# Substitutions in a minibinder against a Thermoprotei transcription elongation factor

The target was a transcription elongation factor from Thermoprotei, possibly a single domain of the protein.

Target sequence: MGRRKKRKKVVPKVVKRLPKIFLCPNCGRQSLSIAMTPIEGSDYSEAVARCGECGLCIKVVVPKLYQPVDAYGKVIDIFESFEGDIEEAISRNECIGGGANTNEPGESGEVPP

Starting binder, a helical design of 63 residues: SLEEIERILDKIEKILIRIADIIVRQMDGYSDLEKKEIKVMIAVPIRKYIKRLKKEARELMNQ

The target site combined a strand and loop segment, F22 to G28, with a largely helical region from V69 to E87, where hydrophobic residues lay beside acidic ones. The binder met it mainly through helix 2. All structures and outcomes here were computed, so statements about binding are predictions rather than measurements. Each step was made on the running best and compared with it.

## Step 1. M41I/K48R

M41I/K48R came out about level with the starting design in the prediction and was not kept. Isoleucine preserved the methionine's hydrophobic contact with target L23, which binder V40 now also reached. K48 had only grazed the target's N26 and C27, and arginine found no steady partner.

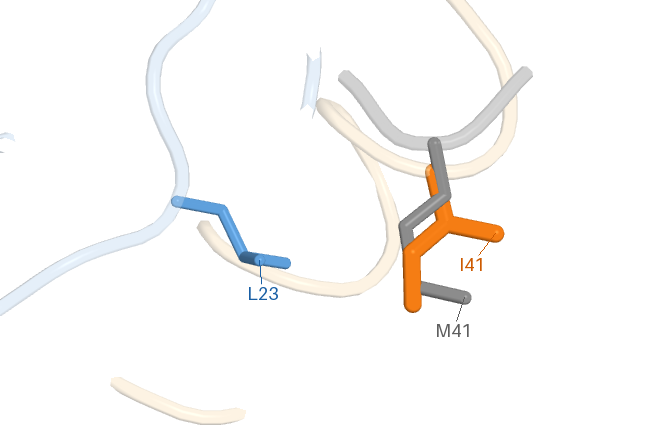
M41I beside target L23, with the old side chain in gray, the new one in orange and target residues in blue. Dashes in these pictures mark polar contacts in a single prediction; only those that persist from model to model count as bonds in the text.

## Step 2. R47E/K48Y

With R47E/K48Y, the design fell behind in the prediction. Binder R47 had lain against target F79 and K48 had brushed the loop, but the variant could not be placed confidently. Trading positive charges for a glutamate and a tyrosine may have suited this acidic site poorly.

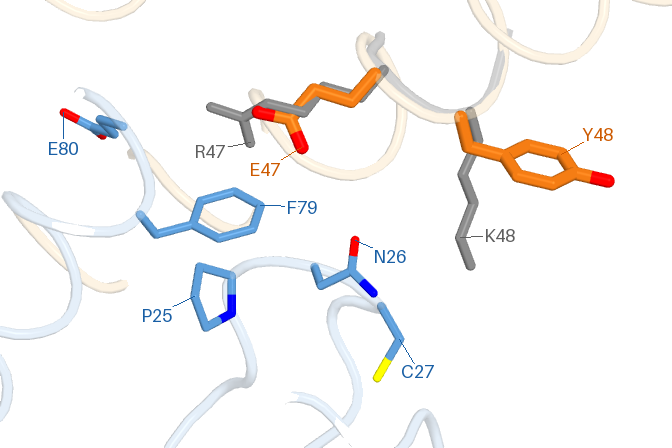
R47E/K48Y laid onto the earlier design's pose, with target P25, N26, C27, F79 and E80.

## Step 3. E37D/K51Y

E37D/K51Y also came out behind. Binder E37 had rested against target L23 and Y72, and K51 had formed a salt bridge with target E87. Aspartate has less reach and tyrosine lacks the charge, but without a reliable pose neither could be singled out.

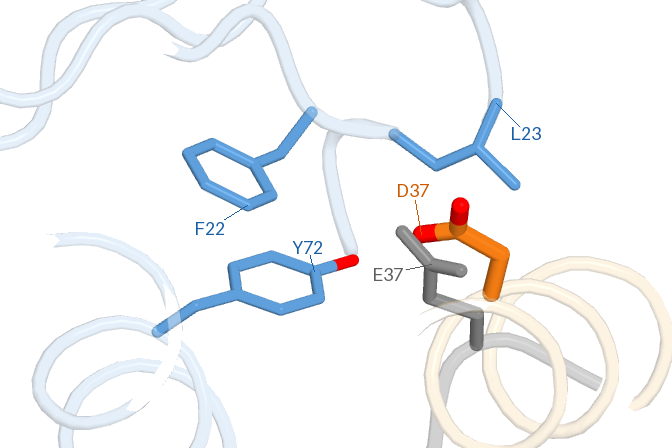
E37D with target F22, L23 and Y72.

## Step 4. L33M/R47Q

The prediction put L33M/R47Q behind the starting design. Binder L33 had packed against target V69 and Y72, and R47 against F79. Methionine is more flexible than leucine, and glutamine is shorter than arginine and neutral, but the uncertain pose left their contacts unknown.

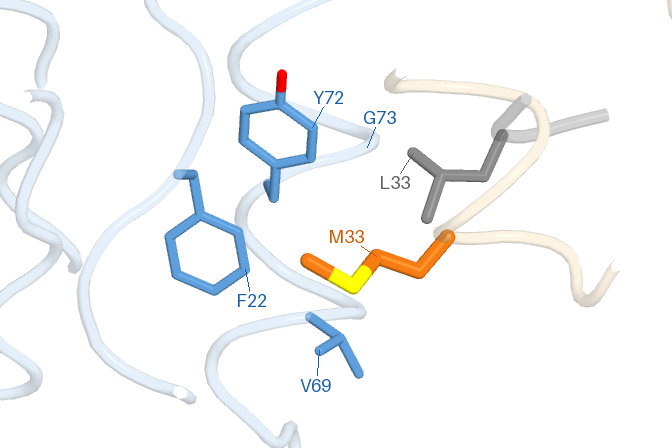
L33M with target F22, V69, Y72 and G73.

## Step 5. K36L/A43T

K36L/A43T came out far ahead in the prediction and became the running best. Binder K36 had lain over target G73 and paired with D77. Leucine gave up that salt bridge and packed against target Y72, while position 43 made no steady contact before or after. Hydrophobic packing on the aromatic ring is the likelier explanation, although the substitutions were not tested separately.

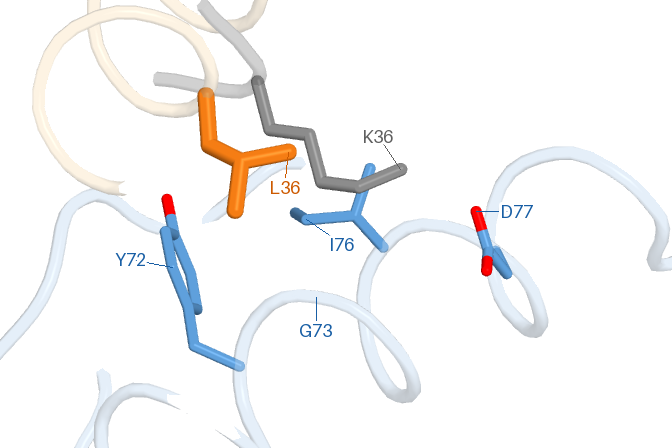
K36L with target Y72, G73, I76 and D77.

## Step 6. L33D/M41V

L33D/M41V finished far behind the running best. There, binder L33 contacted target F22, V69 and Y72, whereas aspartate retained only V69. The shorter V41 scarcely reached target L23. A charge in a hydrophobic patch was probably costly, and a new salt bridge from binder E37 to target K20 did not compensate.

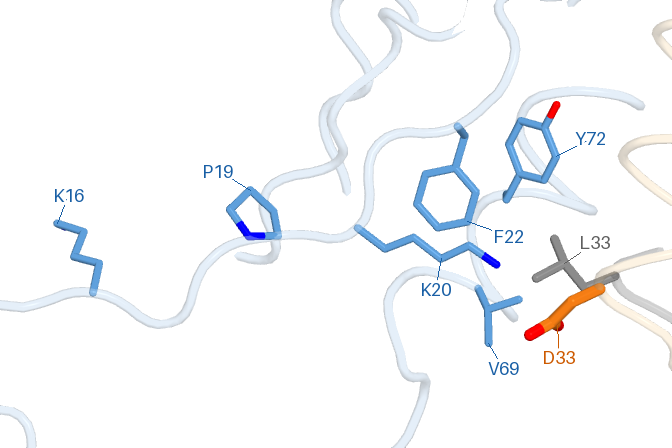
L33D with target K16, P19, K20, F22, V69 and Y72.

## Step 7. D32R

On its own, D32R came out ahead in the prediction and was carried forward. The binder's aspartate had made no steady contact, while arginine lay against target D70 and formed a salt bridge with it. The gain could reflect that pairing, the removal of a negative charge near D70, or both.

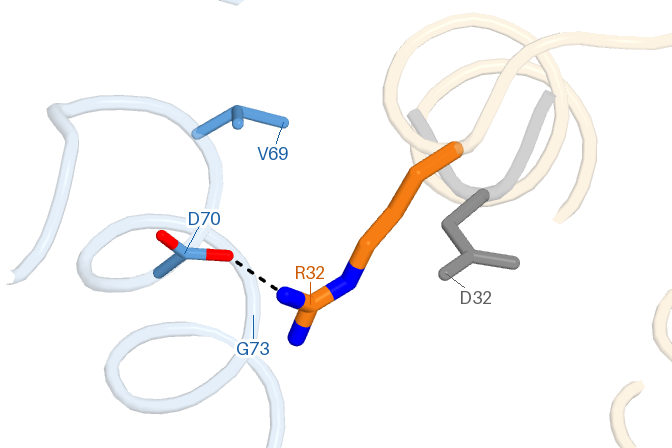
D32R with target V69, D70 and G73.

## Step 8. D28N

D28N left the prediction essentially unchanged and was not retained. Neither aspartate nor asparagine at this binder loop position engaged the target, which may explain why the charge mattered little.

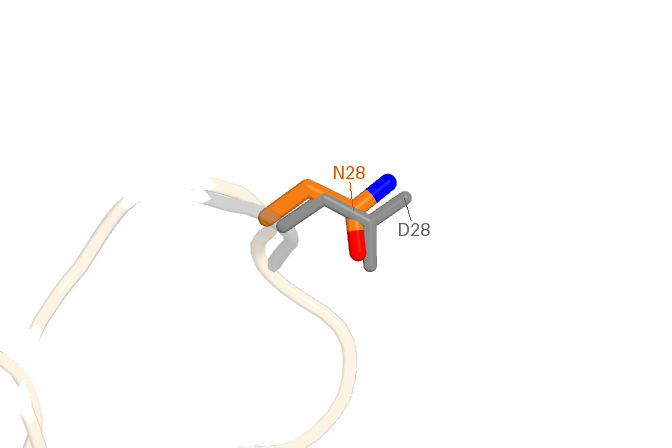
D28N, with no target residue close enough to be drawn.

## Step 9. K39R/K48R

K39R/K48R moved ahead in the prediction, and both substitutions joined the running best. Binder K39 had paired with target E80. Arginine, with its broad guanidinium group, bridged to both D77 and E80 and also packed against I76. At position 48, a glancing contact with target C27 became a hydrogen bond to its backbone. Either could have helped, though K48R had brought no evident gain alongside M41I in step 1.

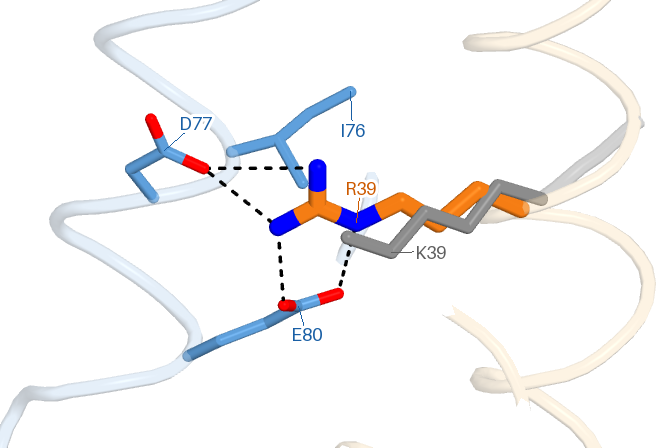
K39R with target I76, D77 and E80.

## Step 10. I17G/R47W

The I17G/R47W variant came out far behind. I17, in binder helix 1, had packed against target E80, which glycine hardly reached. Tryptophan kept the arginine's contact with target F79 but not its charge. Glycine may also have destabilized the helix, so the loss could not be assigned to one position.

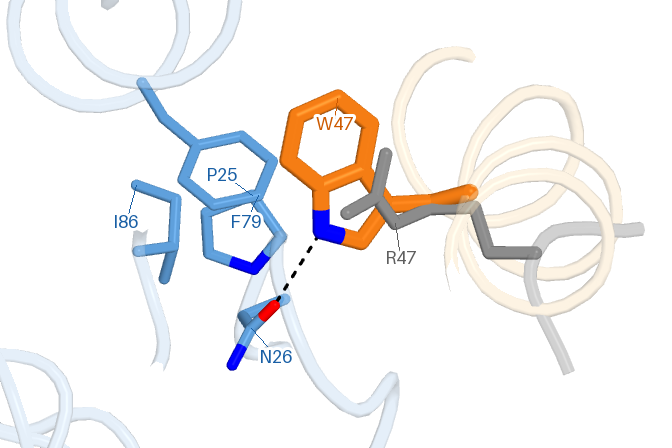
R47W with target P25, N26, F79 and I86.

## Step 11. I42L

I42L drew roughly level with the running best and was set aside. Although in binder helix 2, position 42 had no steady target contact with either side chain, consistent with a conservative exchange outside the interface.

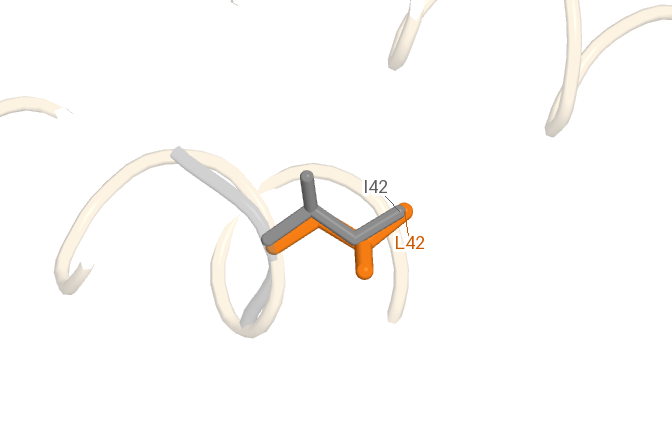
I42L, with no target residue near enough to be shown.

## Step 12. L33I/V40I

For L33I/V40I, the prediction dropped far behind. I33 kept the leucine's partners, target F22, V69 and Y72, and I40 added L23 and Y72 to the valine's P25 and I76. However, binder I17 lost its packing against target E80, as did R39 against I76. Altered branching or extra bulk may have shifted the binder off those contacts.

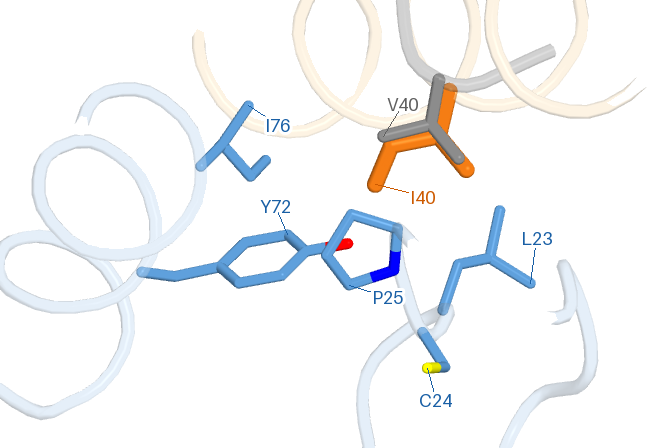
V40I with target L23, C24, P25, Y72 and I76.

## Step 13. R32L/R39P

R32L/R39P landed far behind in the prediction. L32 touched target V69 in place of the salt bridge to D70, and P39 lost the arginine's hold on I76, D77 and E80. Binder I17 and L33 also lost packing against target E80 and Y72, respectively, although binder E37 gained Y72 and a hydrogen bond to the backbone of L23. Proline lacks the amide hydrogen that a helix needs and plausibly distorted helix 2.

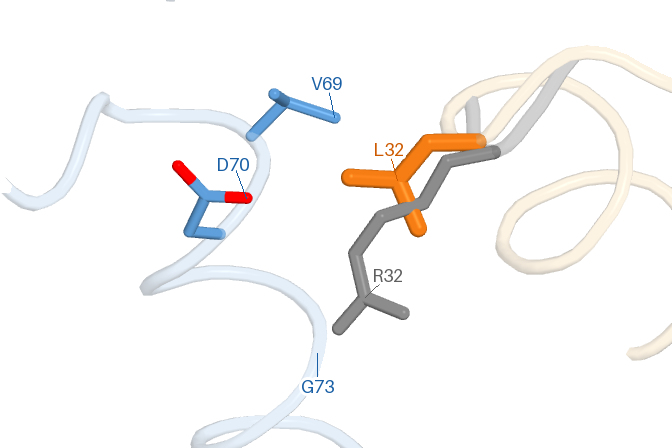
R32L with target V69, D70 and G73.

## Step 14. V40M

V40M alone put the design far behind. Valine had sat against target P25 and I76, and methionine yielded no dependable pose. Together with step 12, this suggested little room for a larger side chain where the target's loop and helix met.

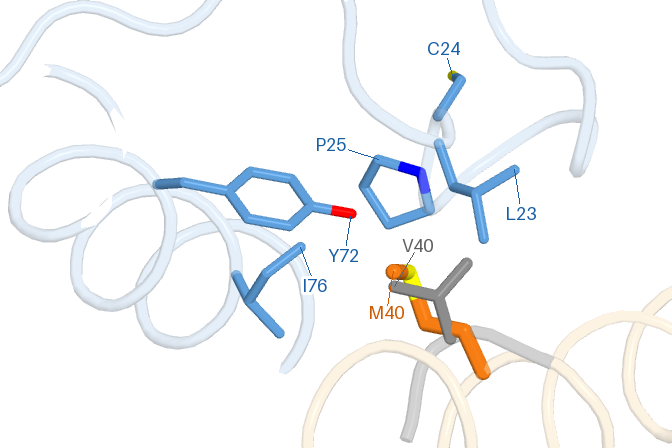
V40M with target L23, C24, P25, Y72 and I76.

## Step 15. E13K/D28N

E13K/D28N came out neither clearly ahead nor behind and was not kept. Binder positions 13, in helix 1, and 28 lacked steady target contacts before and after. Making the binder more positive away from the interface apparently offered little.

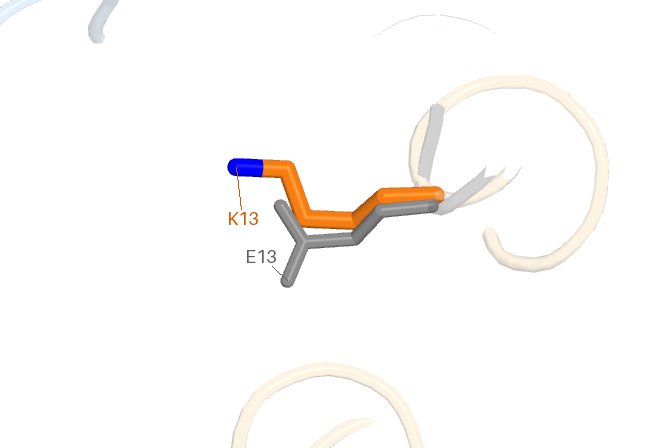
E13K, with no target residue within drawing distance.

## Step 16. L33F

The single substitution L33F came out behind in the prediction. Phenylalanine contacted target F22, V69 and Y72 just as leucine had, but binder R39 no longer packed against target I76. The larger, rigid ring may have fitted less well and nudged the helix.

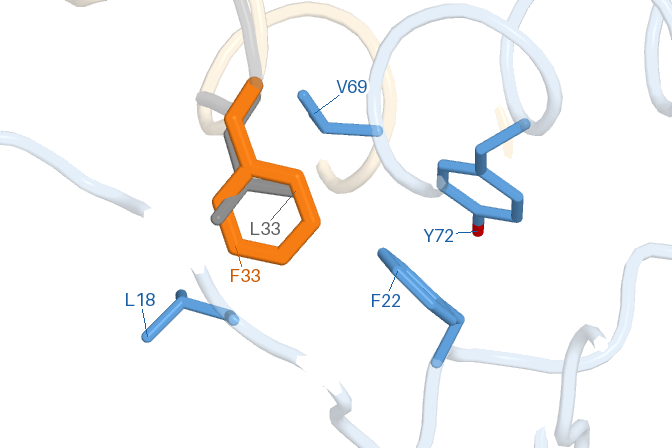
L33F with target L18, F22, V69 and Y72.

## Step 17. D28N/I42L

Combining D28N and I42L gave a near tie, and the running best stood. As when each was tried alone, neither binder position made a steady contact with the target.

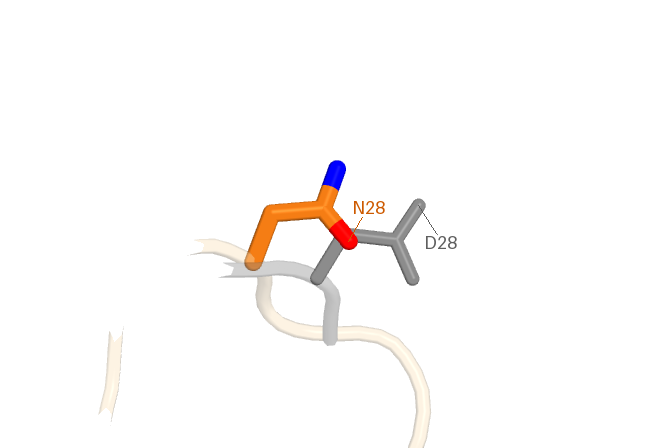
D28N, shown without target residues because none lay close enough.

## Step 18. R32M/M41N

R32M/M41N stayed about even in the prediction and was not adopted. M32 lost the salt bridge and only skimmed target V69 and D70, while N41 kept just a trace of the contact with L23. Neither original contact therefore seemed essential, and the gain in step 7 may have owed much to removing the aspartate.

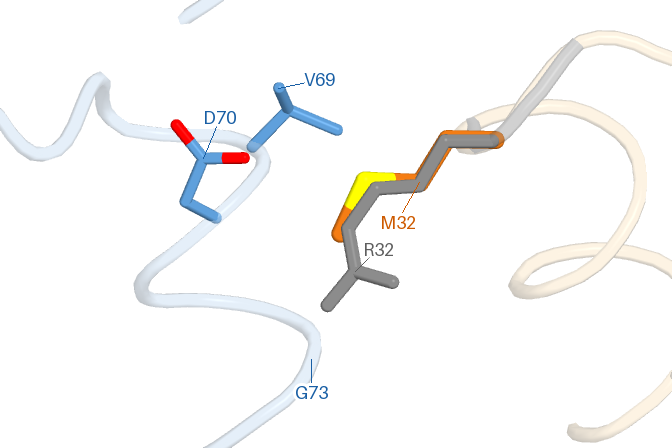
R32M with target V69, D70 and G73.

## Step 19. E37D/R47H

E37D/R47H ended behind in the prediction. Binder D37 still packed against target L23, but histidine lost the arginine's contact with F79 and only brushed N26. That loss was a plausible cause, although E37D had also been present in the setback of step 3.

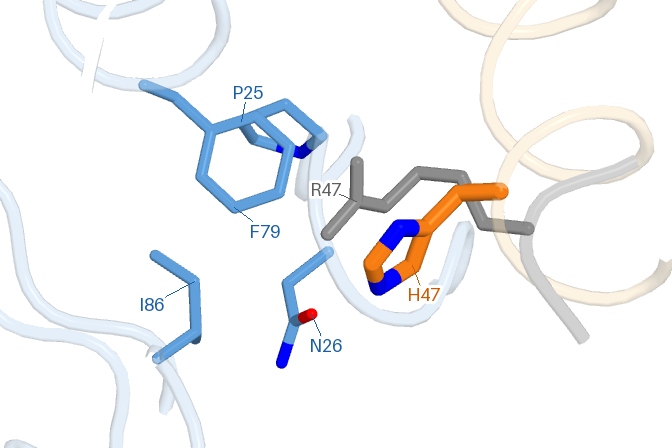
R47H with target P25, N26, F79 and I86.

## The final design and what the predictions favored

The best design overall was that of step 9, carrying D32R/K36L/K39R/A43T/K48R. It came out far ahead of the start, with a confidently predicted interface.

Final sequence: SLEEIERILDKIEKILIRIADIIVRQMDGYSRLEKLEIRVMITVPIRRYIKRLKKEARELMNQ

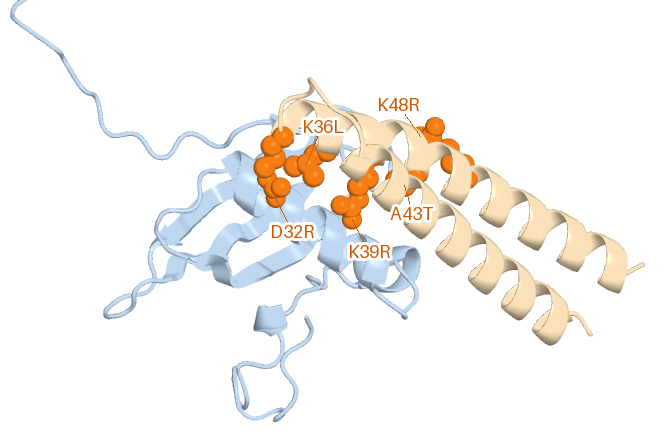
The final complex, with the target in pale blue, the binder in pale orange and side chains that differ from the start as orange spheres.

The predictions favored a closely fitting hydrophobic face on binder helix 2: leucine at 33 against target F22, V69 and Y72, leucine at 36 against Y72, G73 and I76, and a small valine at 40 against P25 and I76. Binder E37 and M41 covered target L23, and V44, never varied, lay on the adjoining loop.

Around this face, they favored arginine at 39 for target D77 and E80, at 47 against F79 and at 48 by the backbone of C27, although these positions were only changed in pairs. Position 32 did better with arginine than aspartate beside target D70, and methionine seemed tolerated. From binder helix 1, I17 packed against target E80 and K14 paired with E83.

The predictions disfavored extra bulk at 33 or 40, along with variants carrying a charge at 33, aspartate at 37, a replacement for R47, or glycine or proline within the helices. The substitutions tried outside the interface, at 13, 28 and 42, made little predicted difference.